# Side-chain requirements of a minibinder against ComFB

The target is the bacterial late competence development protein ComFB, modelled here with a sequence that may represent only one domain.

Target sequence: MILDTDIHNFYEHLVLKEIEKQGLNQKLNSEQMADLCCLTLNQLPSHYIRHDVDMIYFLTDAKRTEMENNVIASLKQAREKVKNAPPAQS

The binding site is largely helical. It comprises target Phe10, His13 and Lys17, the stretch from His51 to Tyr57, and Leu59, Thr60, Asp61 and Arg64. A 66-residue minibinder faces this surface with its second, third and fourth helices.

Starting binder sequence: SRMMRLLMAEARRRGYGSPEFFRVLREGLRNVRANADIWGSKSDEELIRLIVEAAVREYRRRRAAQ

All structures and effects described here come from computational prediction, not from measurement. Each step makes one or more substitutions in the current lead, initially the starting design, and is judged against that lead.

## 1. Ala54Trp

Ala54Trp is predicted to be severely damaging. In the fourth helix of the binder, Ala54 rests against target Val53, Ile56 and Tyr57, whereas the tryptophan variant cannot be placed reliably. A methyl group already touching three residues probably has no room to grow into an indole ring.

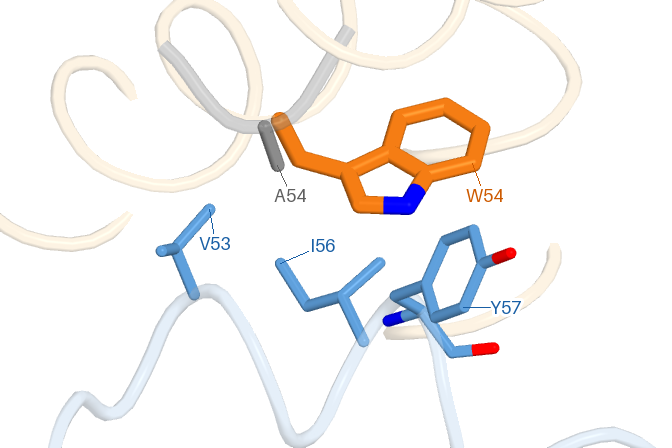
Ala54Trp beside target Val53, Ile56 and Tyr57, with the old side chain in gray, the new one in orange and target residues in blue. Only one of the repeated predictions is pictured each time, with dashes for its possible hydrogen bonds; only those that persist from model to model count as bonds in the text.

## 2. Glu53Leu

With Glu53Leu, predicted binding is essentially unchanged. Binder Glu53 lies against target Val53, which leucine only grazes, while binder Leu50 gains a contact with target Asp52. Making this position hydrophobic brings no evident benefit, and glutamate stays.

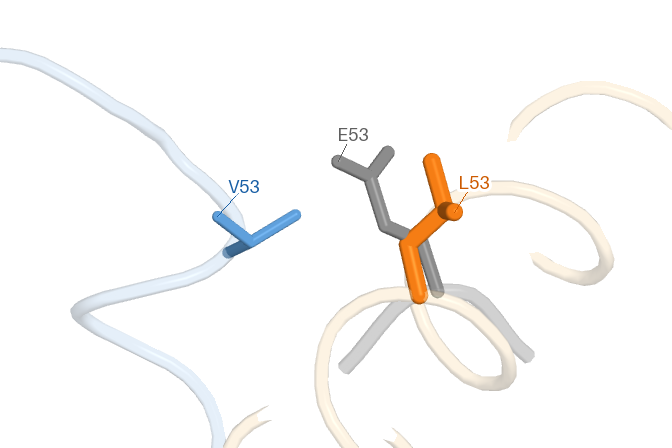
Glu53Leu near target Val53.

## 3. Ile51Leu/Glu53Ile

The pair Ile51Leu/Glu53Ile is predicted to be tolerated, without a gain. Binder Leu51 meets target Ile56 more fully than isoleucine does, and Ile53 preserves the contact with target Val53. These modest adjustments along the fourth helix seem to matter little, and neither is kept.

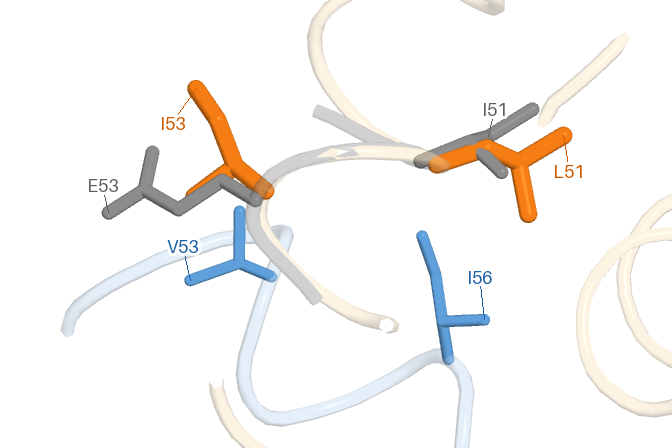
Ile51Leu/Glu53Ile with target Val53 and Ile56.

## 4. Ile38Tyr

Predicted affinity rises with Ile38Tyr. From the binder's third helix, isoleucine contacts only target Phe10, while tyrosine also reaches His13 and Leu59. The broad ring plausibly covers this partly aromatic patch better than a short branched chain. Elsewhere, binder Asn31 gains contacts with target Leu59 and Thr60, Asn35 loses its packing against Leu59, and Leu50 meets target Asp52. This variant becomes the current lead.

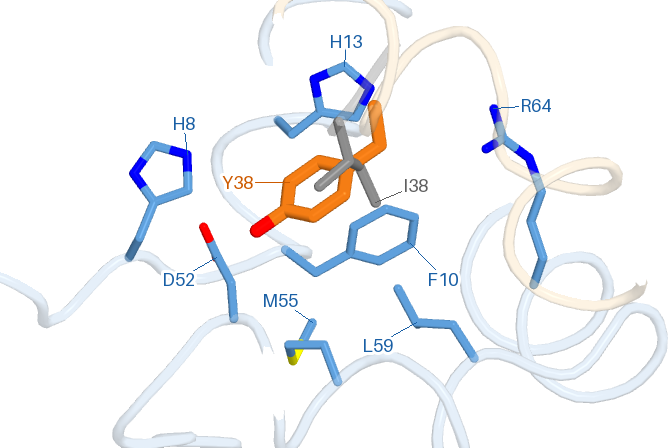
Ile38Tyr among target residues including Phe10, His13, Met55 and Leu59.

## 5. Asn31Trp/Asp37Trp

Asn31Trp/Asp37Trp is strongly disfavored by the calculation. In the lead, binder Asn31 hydrogen-bonds to the backbone of target Ile56, and Asp37 forms a hydrogen bond with target His13 and a salt bridge with Arg64. The variant has no dependable binding mode. Added bulk or the loss of these polar links could be responsible, and the two substitutions cannot be separated.

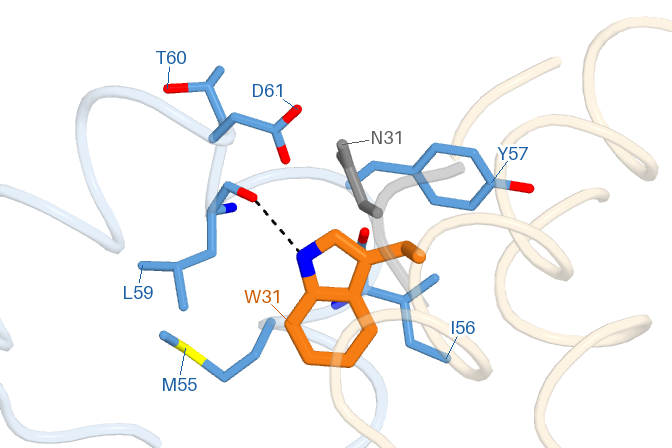
Asn31Trp beside the target segment from Met55 to Asp61.

## 6. Leu25Ile/Tyr38Pro/Leu50Phe

Computed binding goes down sharply for Leu25Ile/Tyr38Pro/Leu50Phe, and the arrangement of the complex becomes uncertain. In the lead, binder Leu25 brushes target Tyr57, Leu50 lies against Asp52 and Val53, and Tyr38 covers the Phe10 patch. Proline is a plausible culprit, since it removes the aromatic ring and lacks the amide hydrogen used in a helix, but the other substitutions may contribute.

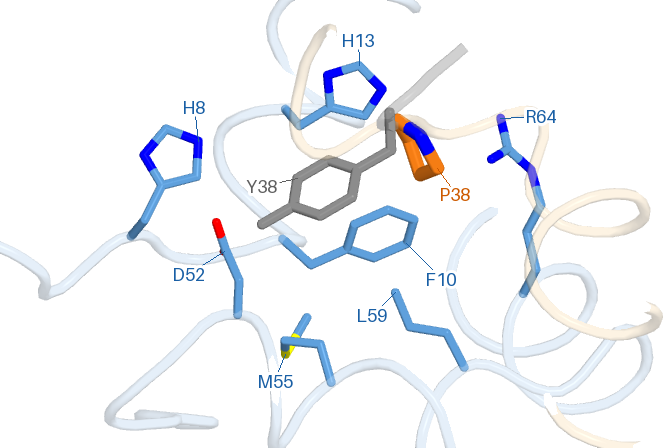
Tyr38Pro laid onto the earlier design's pose, near target Phe10, His13 and Leu59.

## 7. Gly28Lys/Arg62Tyr

Predicted binding is greatly reduced by Gly28Lys/Arg62Tyr. Binder Gly28, in the second helix, forms a backbone hydrogen bond with target Tyr57, whereas lysine lies against Ile56 instead. Binder Val24 also loses its hold on Tyr57, and Asn31 its bond to the Ile56 backbone. At position 62, a faint contact with Tyr57 disappears. The pattern suggests that a side chain at position 28 prevents the helix from approaching closely, although that substitution is not tested alone.

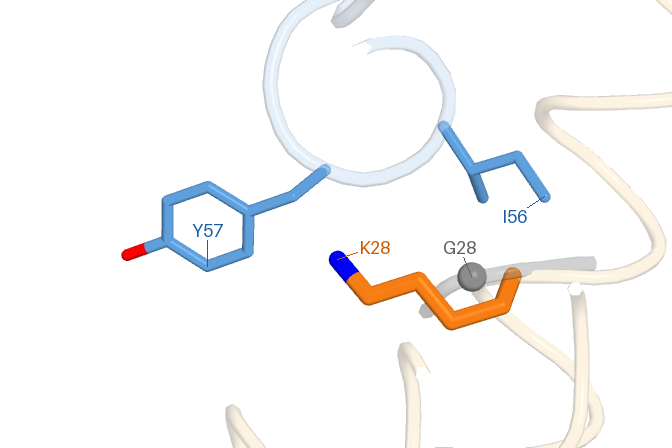
Gly28Lys next to target Ile56 and Tyr57.

## 8. Ala34Tyr/Ile51Val

Ala34Tyr/Ile51Val is predicted to be advantageous. Binder Ala34, at the end of the second helix, hardly reaches target Asp61 and Arg64, but tyrosine packs against both. An aromatic face can suit such charged residues by lying along their carbon chains or against the flat guanidinium group of arginine. Binder Asp37 also gains packing with target Lys17. Val51 remains as marginal to target Ile56 as isoleucine, so the ring is the likelier, though unproven, source of the gain. Both substitutions are carried forward.

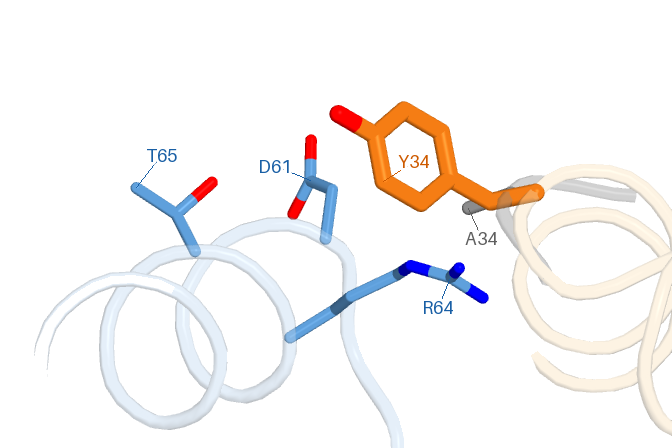
Ala34Tyr with target Asp61, Arg64 and Thr65.

## 9. Gly28Ile/Asn31Phe

For Gly28Ile/Asn31Phe, predicted affinity falls steeply. No convincing complex emerges to replace the one in which binder Gly28 and Asn31 hydrogen-bond to target Tyr57 and Ile56, respectively. Two enlarged side chains on successive helical turns probably crowd this close approach.

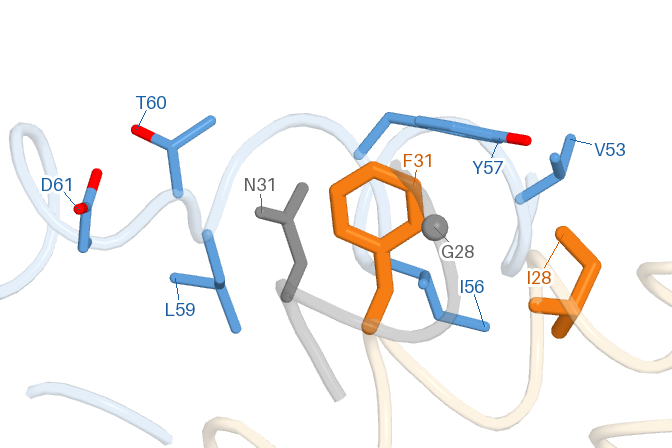
Gly28Ile/Asn31Phe near target Val53, Ile56, Tyr57 and Leu59.

## 10. Met8Lys/Asn31Leu/Tyr34Phe

The calculation favors Met8Lys/Asn31Leu/Tyr34Phe. Binder position 31 gives up its hydrogen bond to the target backbone and its contacts with Leu59 and Thr60, and leucine packs against Ile56 and Tyr57 instead. A medium-sized nonpolar chain may suit these two hydrophobic neighbours. Phe34 retains the contacts with target Asp61 and Arg64, which evidently need no hydroxyl group. Position 8, in the first helix, has no persistent target contact before or after. No substitution can be credited individually, and all three enter the current lead.

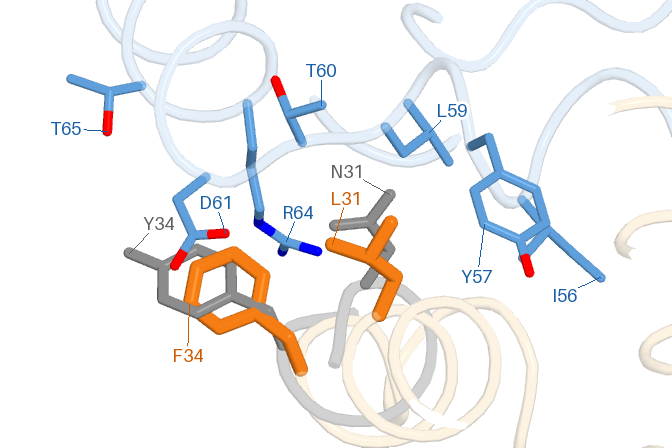
Asn31Leu/Tyr34Phe with target residues including Ile56, Tyr57, Asp61 and Arg64.

## 11. Arg30Lys/Asp37Ser/Tyr38His

Arg30Lys/Asp37Ser/Tyr38His is predicted to be highly damaging, leaving the binder without a well-defined placement. In the lead, binder Arg30 pairs with target Asp61, Asp37 engages His13, Lys17 and Arg64, and Tyr38 now packs against Phe10, His13 and Met55. Lysine conserves the positive charge, but serine cannot form salt bridges and histidine offers a smaller, more polar ring. These changes may compound one another.

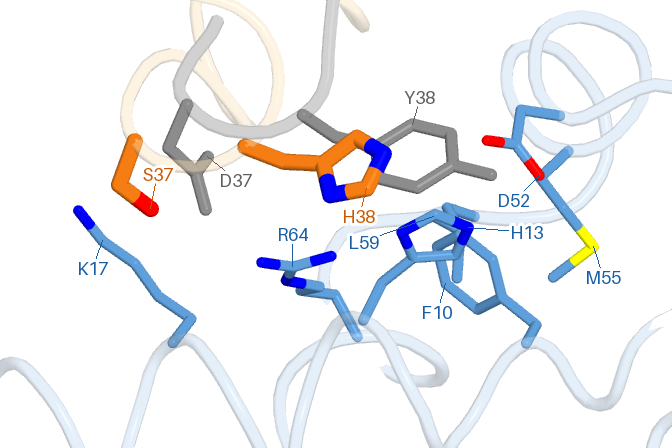
Asp37Ser/Tyr38His near target Phe10, His13, Lys17 and Arg64.

## 12. Ala54Trp

In the current lead, Ala54Trp makes computed binding go down markedly. This time the tryptophan is modelled against target Val53, Ile56 and Tyr57, just as alanine is. However, binder Val24 and Gly28 both lose their backbone hydrogen bonds to Tyr57, and Val24 also loses its packing there. The ring appears to keep local contacts at the expense of those made by the second helix.

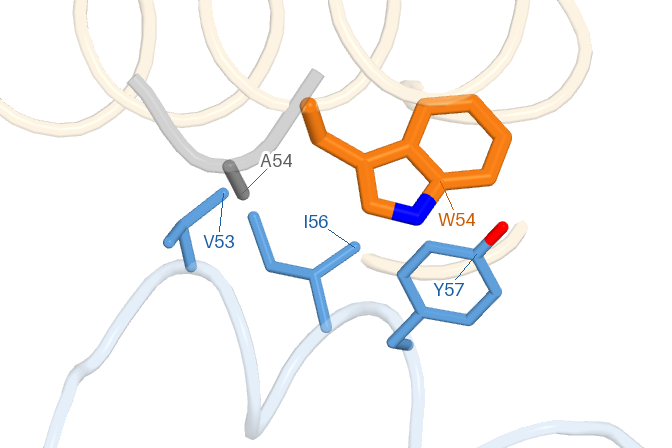
Ala54Trp against target Val53, Ile56 and Tyr57.

## 13. Leu31Val/Asn35Asp/Glu58Lys

With Leu31Val/Asn35Asp/Glu58Lys, predicted binding is much reduced. Binder Val31 keeps target Ile56 but exchanges Tyr57 for Leu59. In the adjoining loop, Asn35 hydrogen-bonds to target Arg64 and the Leu59 backbone, whereas aspartate forms a salt bridge with Arg64, touches Phe10 and loses the backbone bond. Lys58 still lies against Tyr57. Binder Phe34 also loses target Asp61, and Asp37 loses His13, so the new ion pair apparently fails to compensate for the wider disturbance.

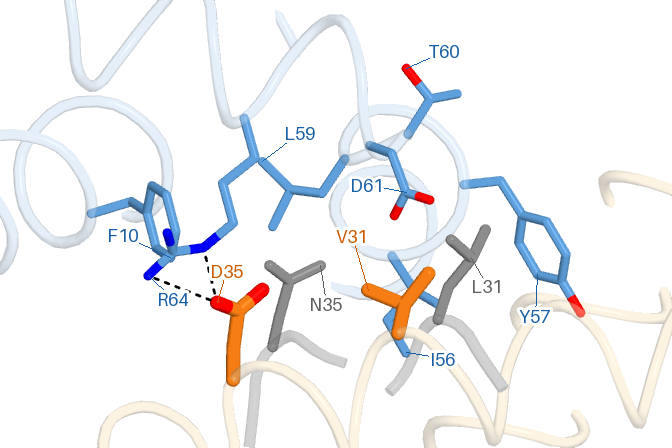
Leu31Val/Asn35Asp with target residues including Phe10, Ile56, Leu59 and Arg64.

## 14. Trp39Arg

Trp39Arg alone is heavily disfavored by the calculation. Binder Trp39, in the third helix, packs against target Asp52, Met55 and Ile56, and with arginine no credible complex is obtained. Although arginine could in principle pair with Asp52, the methionine and isoleucine seem to require a broad nonpolar surface.

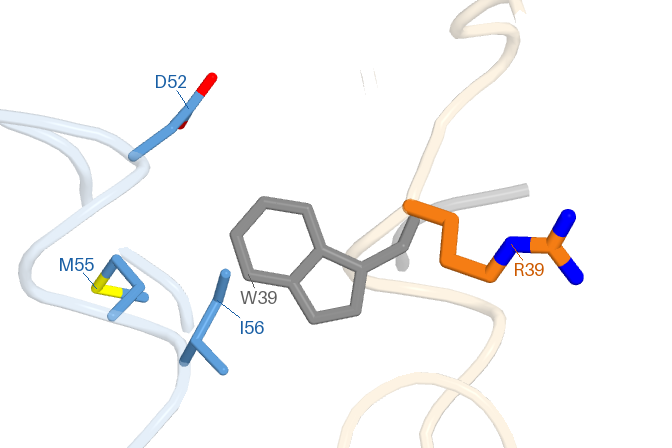
Trp39Arg laid onto the earlier design's pose, beside target Asp52, Met55 and Ile56.

## 15. Leu7Ala

Predicted affinity falls substantially with Leu7Ala. Neither residue at this first-helix position has a lasting target contact, so direct interactions do not explain the result. Some contacts appear elsewhere, but the salt bridge from binder Arg30 to target Asp61 is lost, as are the packing of Phe34 against Arg64 and the hydrogen bond from Asp37 to His13. Leucine may support the fold that positions these residues.

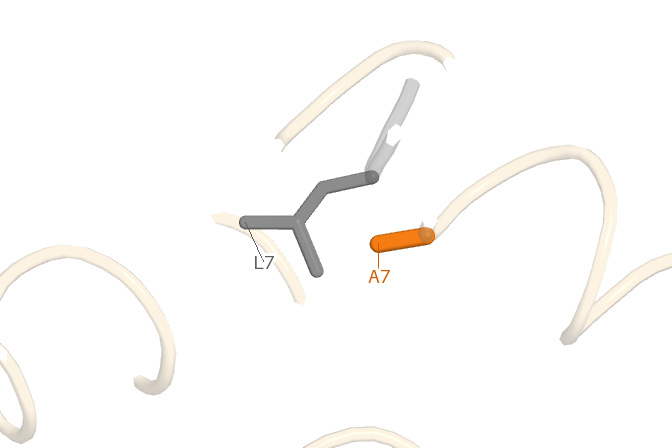
Leu7Ala, with no target residue close enough to be drawn.

## 16. Ala54Phe

Ala54Phe is predicted to be very damaging. Phenylalanine contacts target Ile56 and Tyr57 but not Val53. Binder Glu58 gains a backbone hydrogen bond to Tyr57, while Val24 and Gly28 lose theirs, as they do in step 12. The recurrence supports the inference that a ring at position 54 disrupts the fit around Tyr57.

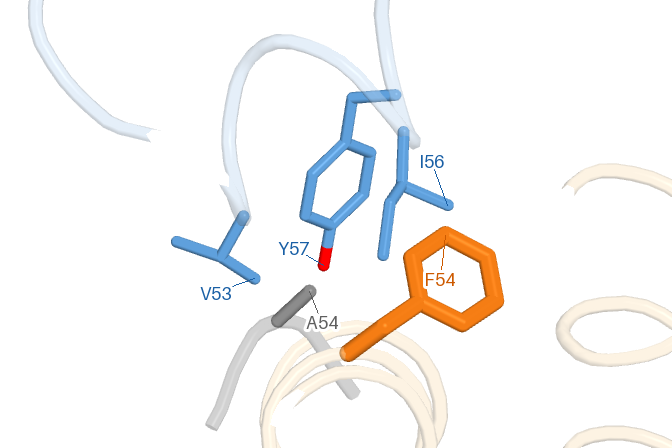
Ala54Phe with target Val53, Ile56 and Tyr57.

## 17. Leu31Asn/Tyr38Gln/Arg62Phe

Computed binding goes far down with Leu31Asn/Tyr38Gln/Arg62Phe, and the binder's position is unresolved. The variant replaces binder Leu31, which packs against target Ile56 and Tyr57, and Arg62, which only skims Tyr57. Because earlier leads accommodate Asn31, losing the Tyr38 ring beside target Phe10 is a more plausible cause, though it is not isolated.

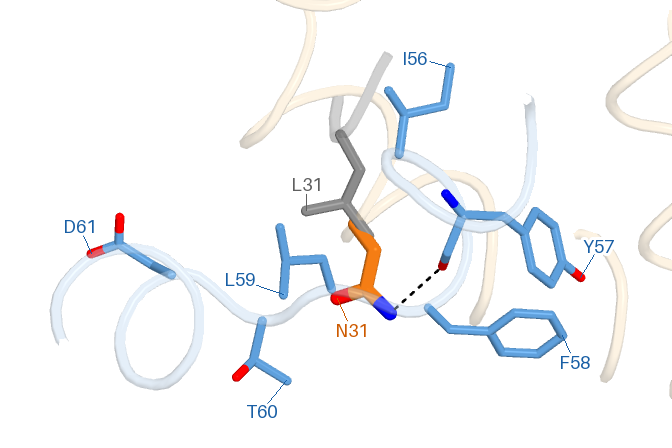
Leu31Asn beside the target segment from Ile56 to Asp61.

## 18. Gly28Ile/Tyr38Met/Glu58Phe

Gly28Ile/Tyr38Met/Glu58Phe is disfavored by a wide margin and yields no trustworthy model of the complex. Binder Gly28 and Glu58 both adjoin target Tyr57, where added bulk may obstruct binding, while methionine removes the ring that covers target Phe10, His13 and Met55. Any of the three could contribute.

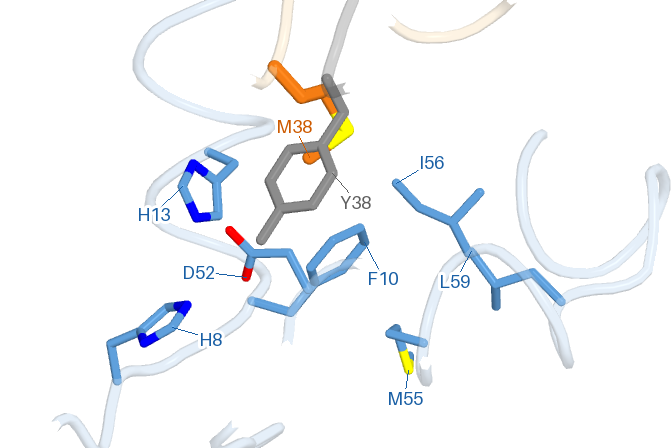
Tyr38Met among target residues including Phe10, His13 and Met55.

## 19. Lys42Leu/Glu58Arg

Predicted binding is about unchanged by Lys42Leu/Glu58Arg. Binder Lys42, in a loop, forms a salt bridge with target Asp52, whereas leucine makes no stable contact. Arg58 lies against target Tyr57 as glutamate does, despite the reversed charge. Neither the salt bridge nor the charge at position 58 seems essential, although opposing effects could cancel. The current lead is retained.

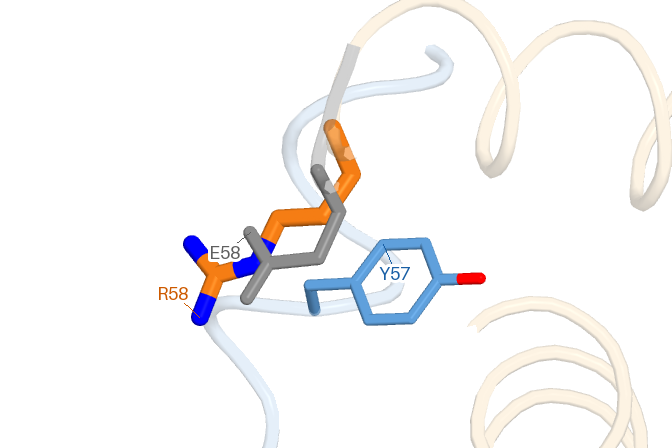
Glu58Arg beside target Tyr57.

## What ComFB wants from a binder

The best design is the lead from step 10, which combines Met8Lys/Asn31Leu/Ala34Phe/Ile38Tyr/Ile51Val. Its interface is modelled with confidence, and its predicted binding is greatly improved over the start.

Final binder sequence: SRMMRLLKAEARRRGYGSPEFFRVLREGLRLVRFNADYWGSKSDEELIRLVVEAAVREYRRRRAAQ

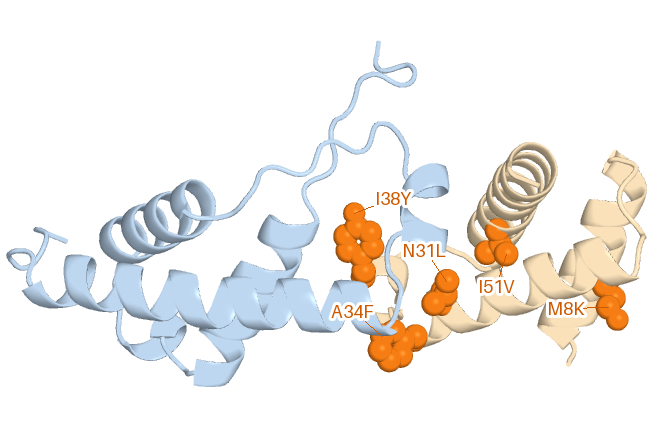
The final complex, with the target in pale blue, the binder in pale orange and side chains that differ from the start as orange spheres.

The predictions favor aromatic side chains at three binder positions: Tyr38 against target Phe10, His13 and Met55; Trp39 against Asp52, Met55 and Ile56; and a ring at position 34 against Asp61 and Arg64. Single substitutions support the first two, while the third rests on combined changes, as does the preference for Leu31 beside target Ile56 and Tyr57.

Around target Tyr57, the calculations favor small residues. Binder Ala54 and Gly28 appear to allow the backbone hydrogen bonds from Val24 and Gly28. Rings at position 54 are best avoided, and every variant enlarging position 28 fares poorly, albeit alongside other substitutions.

The favored designs also keep binder Arg30 opposite target Asp61, Asn35 near Leu59 and Arg64, and Asp37 among His13, Lys17 and Arg64, although none is tested alone. Positions 42, 51, 53 and 58 appear more permissive. Finally, the predictions argue against placing arginine at position 39 or trimming Leu7, which matters despite lying outside the interface.